# Nanobody variants against Peptidase M15A

Target, Peptidase M15A: MTRLTDHFTLEELTQSETATRRRIDNTPSPAIVENLTRTAQTLEQVRALLCSRPVLVSSGYRSPALNTAVGGAANSAHMTGLAADFICPGFGSPLEICRKIAASNIPFDQLIQEGTWVHIGLAPGGQKARQQVLTANFGVGGTTYTNGIA

Starting nanobody, numbered sequentially along the chain: EVQLVESGGGVVQPGRSLRLSCAASGFDLDEQIMHWVRQAPGKGLEWIGYIKNRWAIGYNPSLKSLVTISRDDSTNTLYLQMNSLRAEDTAIYYCAKPKYSDYNDGGPIYQKYWGKGTLVTVSS

In silico complex, binder last:
């Protein structure tokens, strides 16, 4: 167990059942570990904002091979360790969580309300965060994205 | 090769329950967003819901009380549990997989893979 911050470990930000089953190496480089530490630090701010309720991370870093295996987009921020997908059921719904984060001073680059989970992304080092906010809409034809939190 | 095969359909009496299966091959369900969709005779497609993992499951609000989506990663199988079936639940039921599992710069993510469907007939 390697702690990145008080409440987040390297293992929980890099674990993948697909990687285990397919014997895909999901070991982050030192540069990715630095990015994951930034992501963990942001998740600590999120946790504090959400009344210190447990934040459950389902996806963090994906190596390029893992990203391909899971059908991830070619430009996924998960491949650089600068994104996390999570829920916080002890606080509230993903909608409530996203509204709280969007109203905060947490320096996210991208925040997506994914219906039943939250995606948060960070800007690469030295770049200004966009503070982009999106909502995913699921339906017969697949997924569309709209600006704002709804 | 990505393939989806639905099964478990058939004739069932009103008020009964039925569990449909979608066997997936060519990819792991882990980290995937999977959908259930149905088409009643003479009607358009109706979205039932999606699952990404056991914490991230969403439903069409009009069907939320009637259905449960789950999956078994060890058998790579997606499930749709339907309860208190009614005649209007007669339909062909499909599972579907989108082109990408996550956001790709603001464009829509279309369903790329579909099963052939399994027919459920709710009849006395």
């Amino acid at each position: 167990m390697t702690r990145l911050t008080d409440h987040f470990t390297l293992e929980e930000l890099t674990q993948s059942e697909t990687a285990t089953r397919r014997r895909i190496d999901n070991t982050p480089s030192p540069a990715i570990v630095e990015n994951l530490t930034r992501t963990a630090q942001t998740l600590e701010q999120v946790r504090a904002l959400l009344c210190s309720r447990p934040v459950l991370v389902s996806s963090g870093y994906r190596s390029p091979a893992l990203n391909t295996a899971v059908g991830g987009a070619a430009n996924s921020a998960h491949m650089t360790g600068l994104a996390a997908d999570f829920i916080c059921p002890g606080f509230g719904s993903p909608l409530e969580i996203c509204r709280k984060i969007a109203a905060s001073n947490i320096p996210f680059d991208q925040l997506i309300q994914e219906g039943t989970w939250v995606h948060i992304g960070l800007a690469p080092g030295g770049q200004k965060a966009r503070q982009q906010v999106l909502t995913a809409n699921f339906g017969v034809g697949g997924t569309t994205y709209t600006n704002g939190i709804a | 090769e990505v393939q989806l095969v639905e099964s478990g359909g058939g004739v069932v009496q009103p008020g009964r329950s039925l569990r449909l299966s979608c066997a997936a091959s060519g990819f792991d369900l882990d980290e995937q967003i999977m959908h259930w969709v149905r088409q009643a005779p003479g009607k358009g497609l109706e979205w039932i819901g999606y699952i990404k993992n056991r914490w991230a499951i969403g439903y069409n609000p009009s069907l939320k009380s009637l259905v449960t989506i789950s999956r078994d990663d060890s058998t790579n199988t997606l499930y749709l549990q339907m309860n208190s079936l009614r005649a209007e639940d007669t339909a062909i039921y499909y599972c579907a997989k989108p082109k990408y599992s996550d956001y790709n710069d603001g464009g829509p993510i279309y369903q790329k893979y579909w099963g052939k469907g399994t027919l459920v007939t709710v009849s006395s």

All structures and binding effects described here are computed predictions, not measurements.

## S101P

Compared with the starting nanobody, the initial working design, S101P produces far looser predicted binding. Ser101 in CDR3 hydrogen-bonds to the backbone of target Val70 and Gly71, partly through its own backbone, whereas the mutant has no reliable pose. Proline lacks both a hydroxyl and an amide hydrogen and restricts the loop, which may disrupt this pairing.

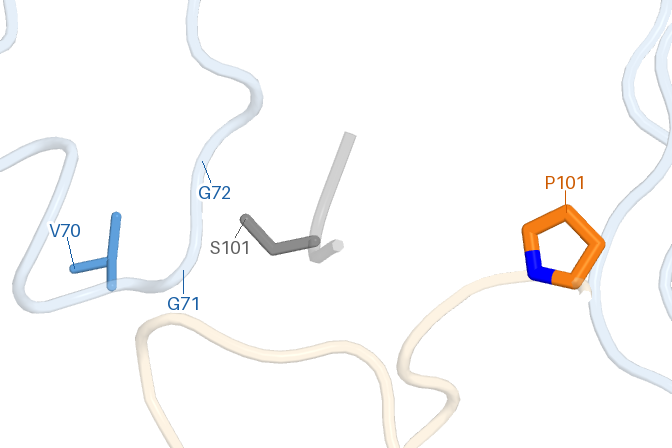
S101P laid onto the earlier design's pose, with the old side chain gray, the new one orange and target Val70, Gly71 and Gly72 blue. These views use one predicted model apiece and draw its polar contacts as dashes; the discussion ignores those that don't recur across predictions.

## S101H

The S101H mutant is predicted to bind less strongly than the working design. His101 keeps the backbone pairing with target Gly71 and a hydrogen bond to target Val70, but loses serine's side-chain bond to Gly71. Binder Gln111 also loses its bond to target Val140. The ring may be too bulky here.

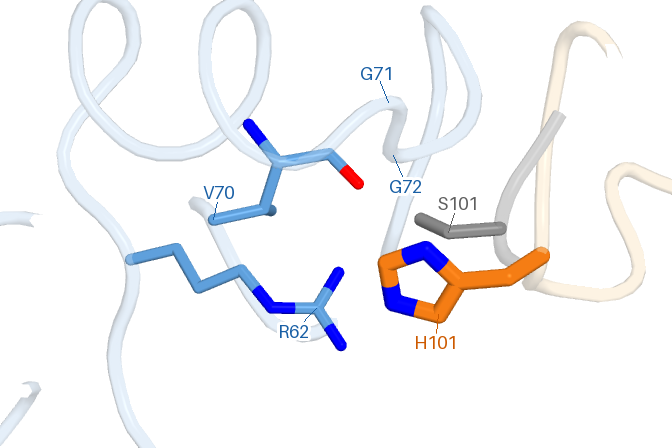
S101H beside target Arg62, Val70, Gly71 and Gly72.

## F27I and I57Y

Following F27I and I57Y, the target is expected to be bound far worse than by the working design. Phe27 in CDR1 only grazes target Arg22, and Ile57 in CDR2 bonds to target Thr116 through its backbone. The mutant cannot be placed with confidence, and these contacts do not explain why.

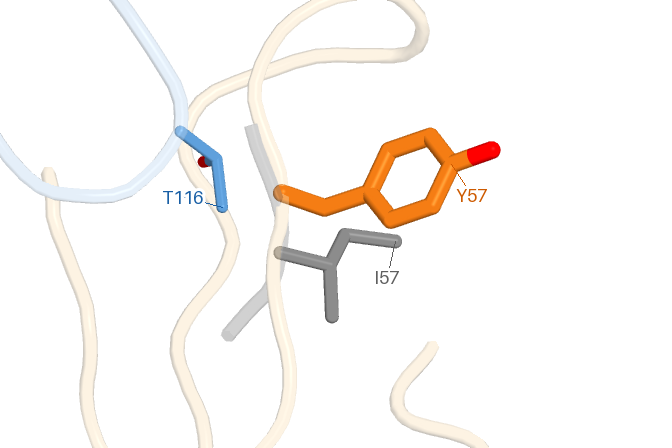
I57Y beside target Thr116.

## D102L, P108D and Y110V

With D102L, P108D and Y110V in CDR3, predicted affinity falls sharply, and no dependable pose emerges. In the working design, Asp102 forms a salt bridge with target Arg62 and hydrogen-bonds to target Ala73 and Ser76, while Pro108 and Tyr110 hardly reach the target. Leucine cannot replace those polar contacts, making it the likeliest cause, though it is not tested alone.

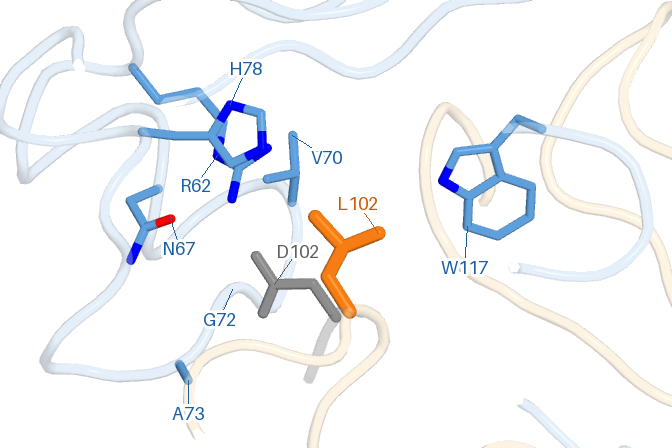
D102L among target residues including Arg62, Gly72 and Ala73.

## Y103S and D105Y

Judged against the working design, the Y103S and D105Y mutant has a far looser modelled hold. Before mutation, Tyr103 in CDR3 rests against target Gln110, Ile112, Leu134 and Tyr145, and binder Asp105 hydrogen-bonds to target Asn75. The mutant's placement is uncertain; lost packing, added bulk at 105 or both could be responsible.

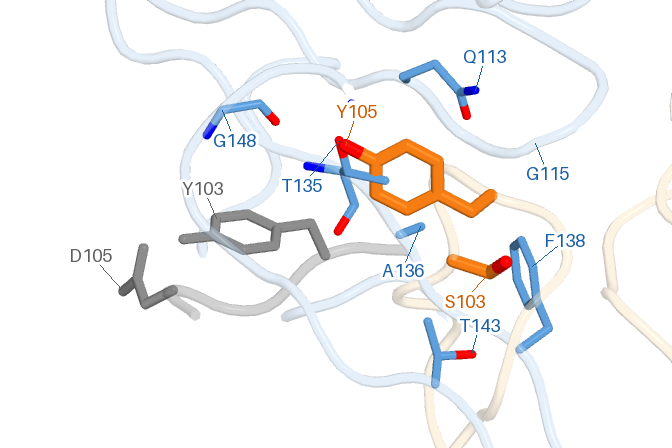
Y103S and D105Y laid onto the earlier design's pose, with target residues including Gln113, Phe138 and Thr143.

## S101T, Y103A and Y110E

The mutant carrying S101T, Y103A and Y110E is predicted to bind more tightly than the working design, and replaces it. In CDR3, Thr101 keeps the backbone pairing with target Gly71 and packs against it. Ala103 gives up most of tyrosine's packing, but neighbouring Asn104 gains contacts with target Asn75 and Gln110. Glu110, like Tyr110, only brushes target Gly141. A smaller residue at 103 may let the loop settle differently, although no single mutation can be credited.

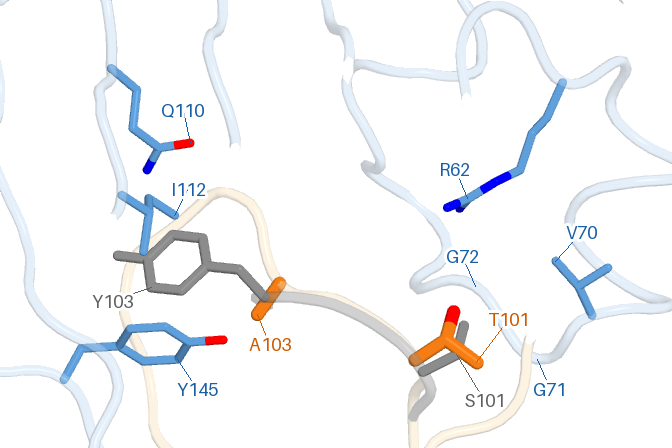
Y103A and S101T with target residues including Gly71, Gln110, Ile112 and Tyr145.

## D28Y

D28Y produces tighter predicted binding than the working design and is carried forward. This CDR1 position trades salt bridges with target Arg21 and Arg22 for packing against Arg22, whose flat, charged end suits an aromatic partner. Binder Asp30 and Asp73 also cease to sit near target Glu17, so reduced repulsion may contribute.

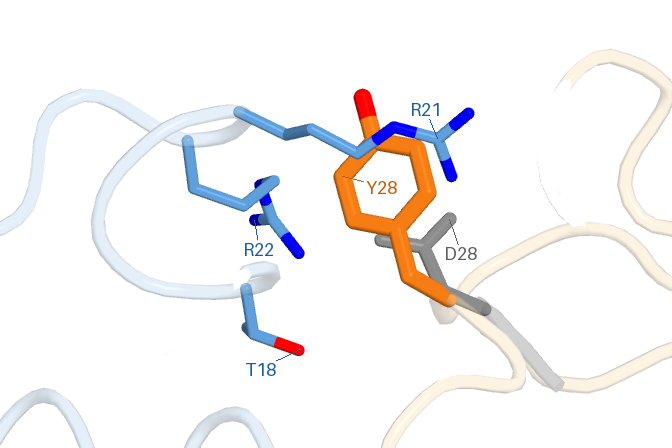
D28Y beside target Thr18, Arg21 and Arg22.

## Y28W and N53Y

The Y28W and N53Y mutant is computed to bind far more strongly and becomes the working design. Trp28 offers a larger ring to target Arg22. Tyr53 in CDR2 reaches target Ser58, where asparagine had no lasting contact. Binder Glu31 gains hydrogen bonds to target Ser16 and Thr18. Together these gains appear to outweigh losses that include the salt bridge from binder Lys52 to target Asp85.

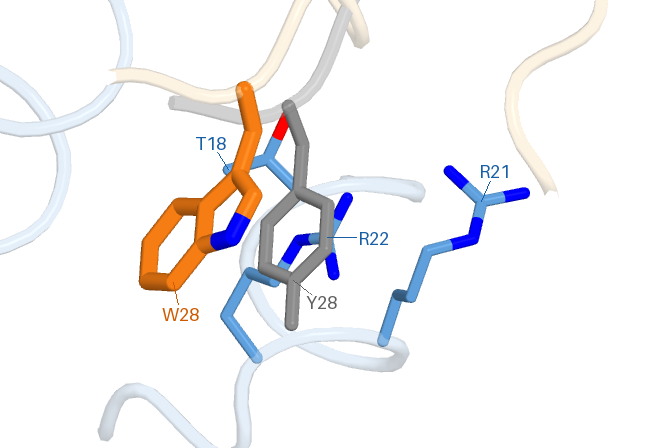
Y28W beside target Thr18, Arg21 and Arg22.

## I33Y and Y100R

After I33Y and Y100R, the target is expected to be bound much worse than by the working design. Tyr33 in CDR1 retains contact with target Phe138 and adds target Trp117, but binder His35 loses its packing against Phe138. Arg100 in CDR3 lies against target Ala73, as tyrosine did. Crowding around Phe138 or the added positive charge may be at fault.

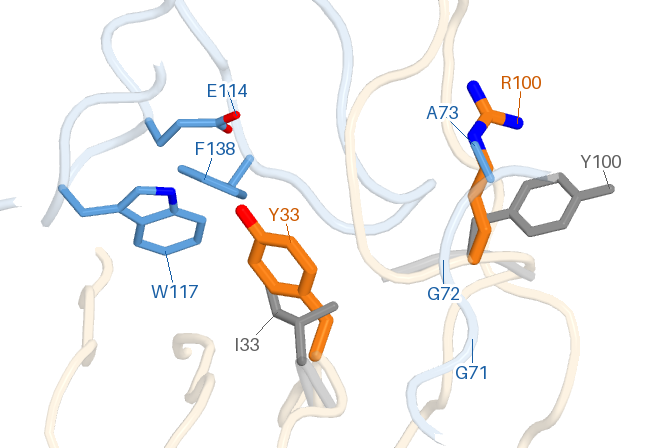
I33Y and Y100R with target residues including Ala73, Trp117 and Phe138.

## D30N

Predicted affinity drops steeply with D30N. In the working design, Asp30 in CDR1 touches target Thr18 and forms salt bridges with target Arg21 and Arg22; the mutant has no trustworthy pose. Asparagine is similar in size but neutral, which suggests that the charge is what matters.

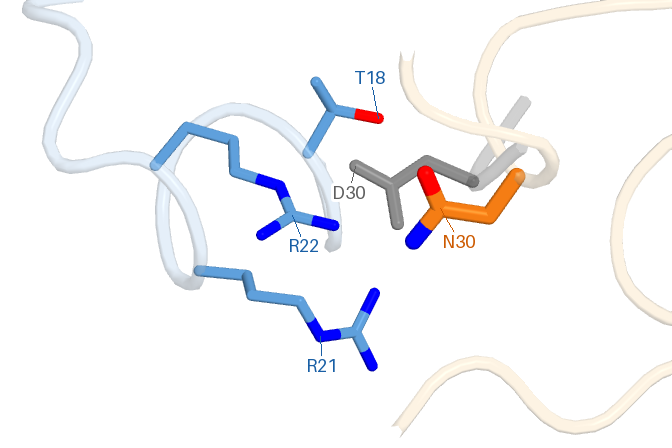
D30N laid onto the earlier design's pose, beside target Thr18, Arg21 and Arg22.

## Y53N and N104D

Against the working design, the Y53N and N104D mutant's modelled hold is looser. Restoring Asn53 removes the contact with target Ser58, and binder Glu31 loses its bonds to target Ser16 and Thr18, although the Lys52 salt bridge returns. In CDR3, Asp104 keeps hydrogen bonds to target Ala77 and Gln110 but lets go of target Asn75. Either mutation could contribute.

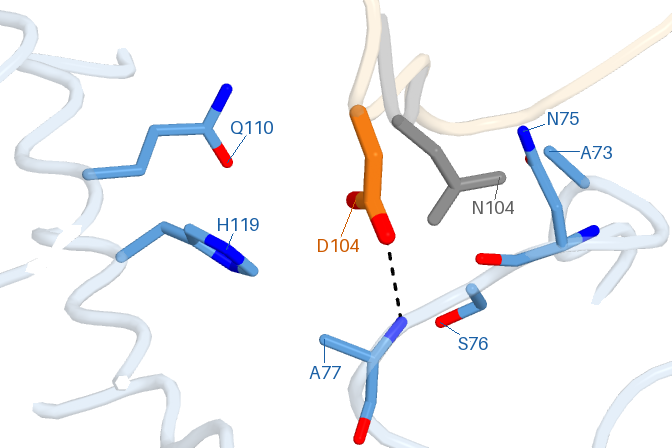
N104D with target residues including Asn75, Ser76, Ala77 and Gln110.

## Y50M and R54N

Y50M with R54N is predicted to be about on par with the working design, which is retained. In CDR2, Met50 loses tyrosine's hydrogen bonds to target Thr116 but packs against target Trp117 and Phe138. Removing Arg54 ends both a salt bridge with target Glu17 and a repulsion from target Arg21. Gains and losses plausibly cancel.

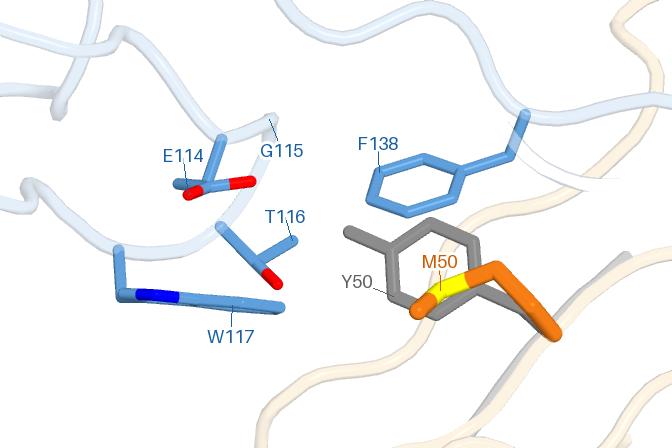
Y50M with target residues including Thr116, Trp117 and Phe138.

## G106K and I109W

G106K and I109W in CDR3 produce far looser computed binding than the working design. Ile109 pairs its backbone with target Thr143 and packs against target Tyr145. Trp109 merely skims this strand, and binder Gln111 loses its bonds to target Val140 and Gly141. Lys106 makes no persistent contact, while glycine made only marginal ones. Tryptophan may pry the backbones apart, or the loop may need glycine's flexibility.

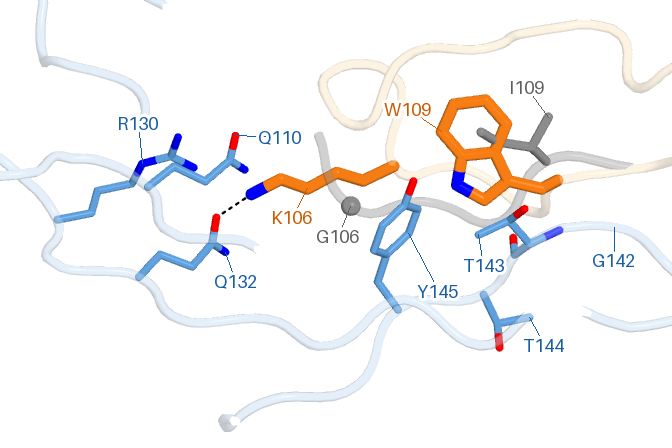
I109W and G106K with target residues including Gly142, Thr143 and Tyr145.

## A103Y and N104D

The A103Y and N104D mutant is predicted to bind about as strongly as the working design and is not adopted. Ala103 by now packs against target Tyr145, whereas Tyr103 only grazes target Ala73. Asp104 loses asparagine's hydrogen bonds to target Asn75, Ala77 and Gln110. These thinner CDR3 contacts do not explain the unchanged outcome.

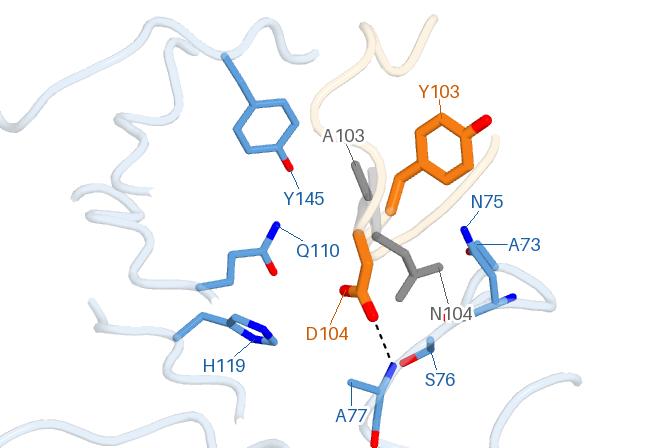
N104D and A103Y with target residues including Ala73, Asn75, Ser76 and Tyr145.

## Q32M and G106S

Following Q32M and G106S, the target is expected to be bound far worse than by the working design, and the pose becomes uncertain. Gln32 in CDR1 hydrogen-bonds to the backbone of target Ala69 and Val70, which methionine's side chain cannot reproduce. Gly106 in CDR3 lies just within reach of target Leu134 and Tyr145, where serine might crowd or strain the loop. The two effects cannot be separated.

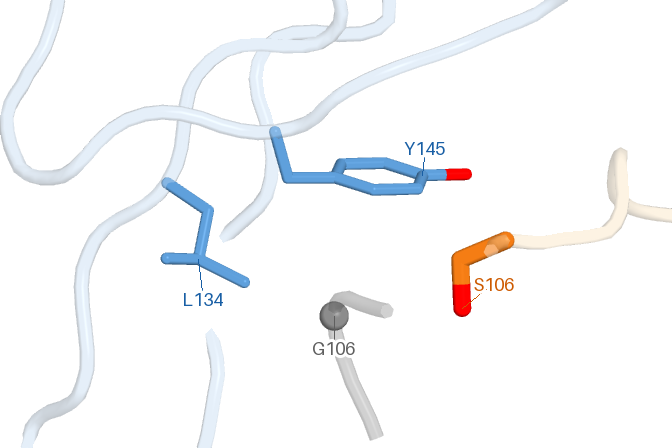
G106S beside target Leu134 and Tyr145.

## The resulting design

The best design carries D28W, N53Y, S101T, Y103A and Y110E. It has a confidently modelled interface and is predicted to bind far better than the start.

Its sequence: EVQLVESGGGVVQPGRSLRLSCAASGFWLDEQIMHWVRQAPGKGLEWIGYIKYRWAIGYNPSLKSLVTISRDDSTNTLYLQMNSLRAEDTAIYYCAKPKYTDANDGGPIEQKYWGKGTLVTVSS

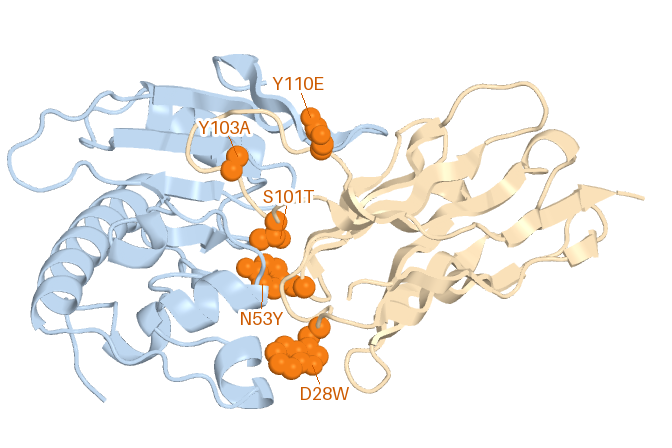
The final complex, with the target pale blue, the binder pale orange and side chains that differ from the start as orange spheres.

## What the predictions favor

In CDR1, the predictions favor an aromatic residue at 28 against target Arg22, together with a negative charge at 30 facing target Arg21 and Arg22. Binder Glu31 and Gln32 supply hydrogen bonds alongside. In CDR2, tyrosine at 53 appears useful against target Ser58, while 50 and 54 tolerate a joint change. Binder Ile33, His35, Val37, Leu45 and Trp47 cover the hydrophobic patch at target Phe138 and Val140.

In CDR3, the favored arrangement has a small residue at 101 against target Gly71, aspartate at 102 for target Arg62, and Ile109 and Gln111 pairing with the backbone of target Thr143 and Gly141. A large ring at 103 is not required.

The clearest changes to avoid are proline or histidine at binder position 101 and loss of charge at 30. Extra bulk at 33, 106 or 109 and nonpolar side chains at 32 or 102 also look unfavorable, though that evidence comes only from combined mutations.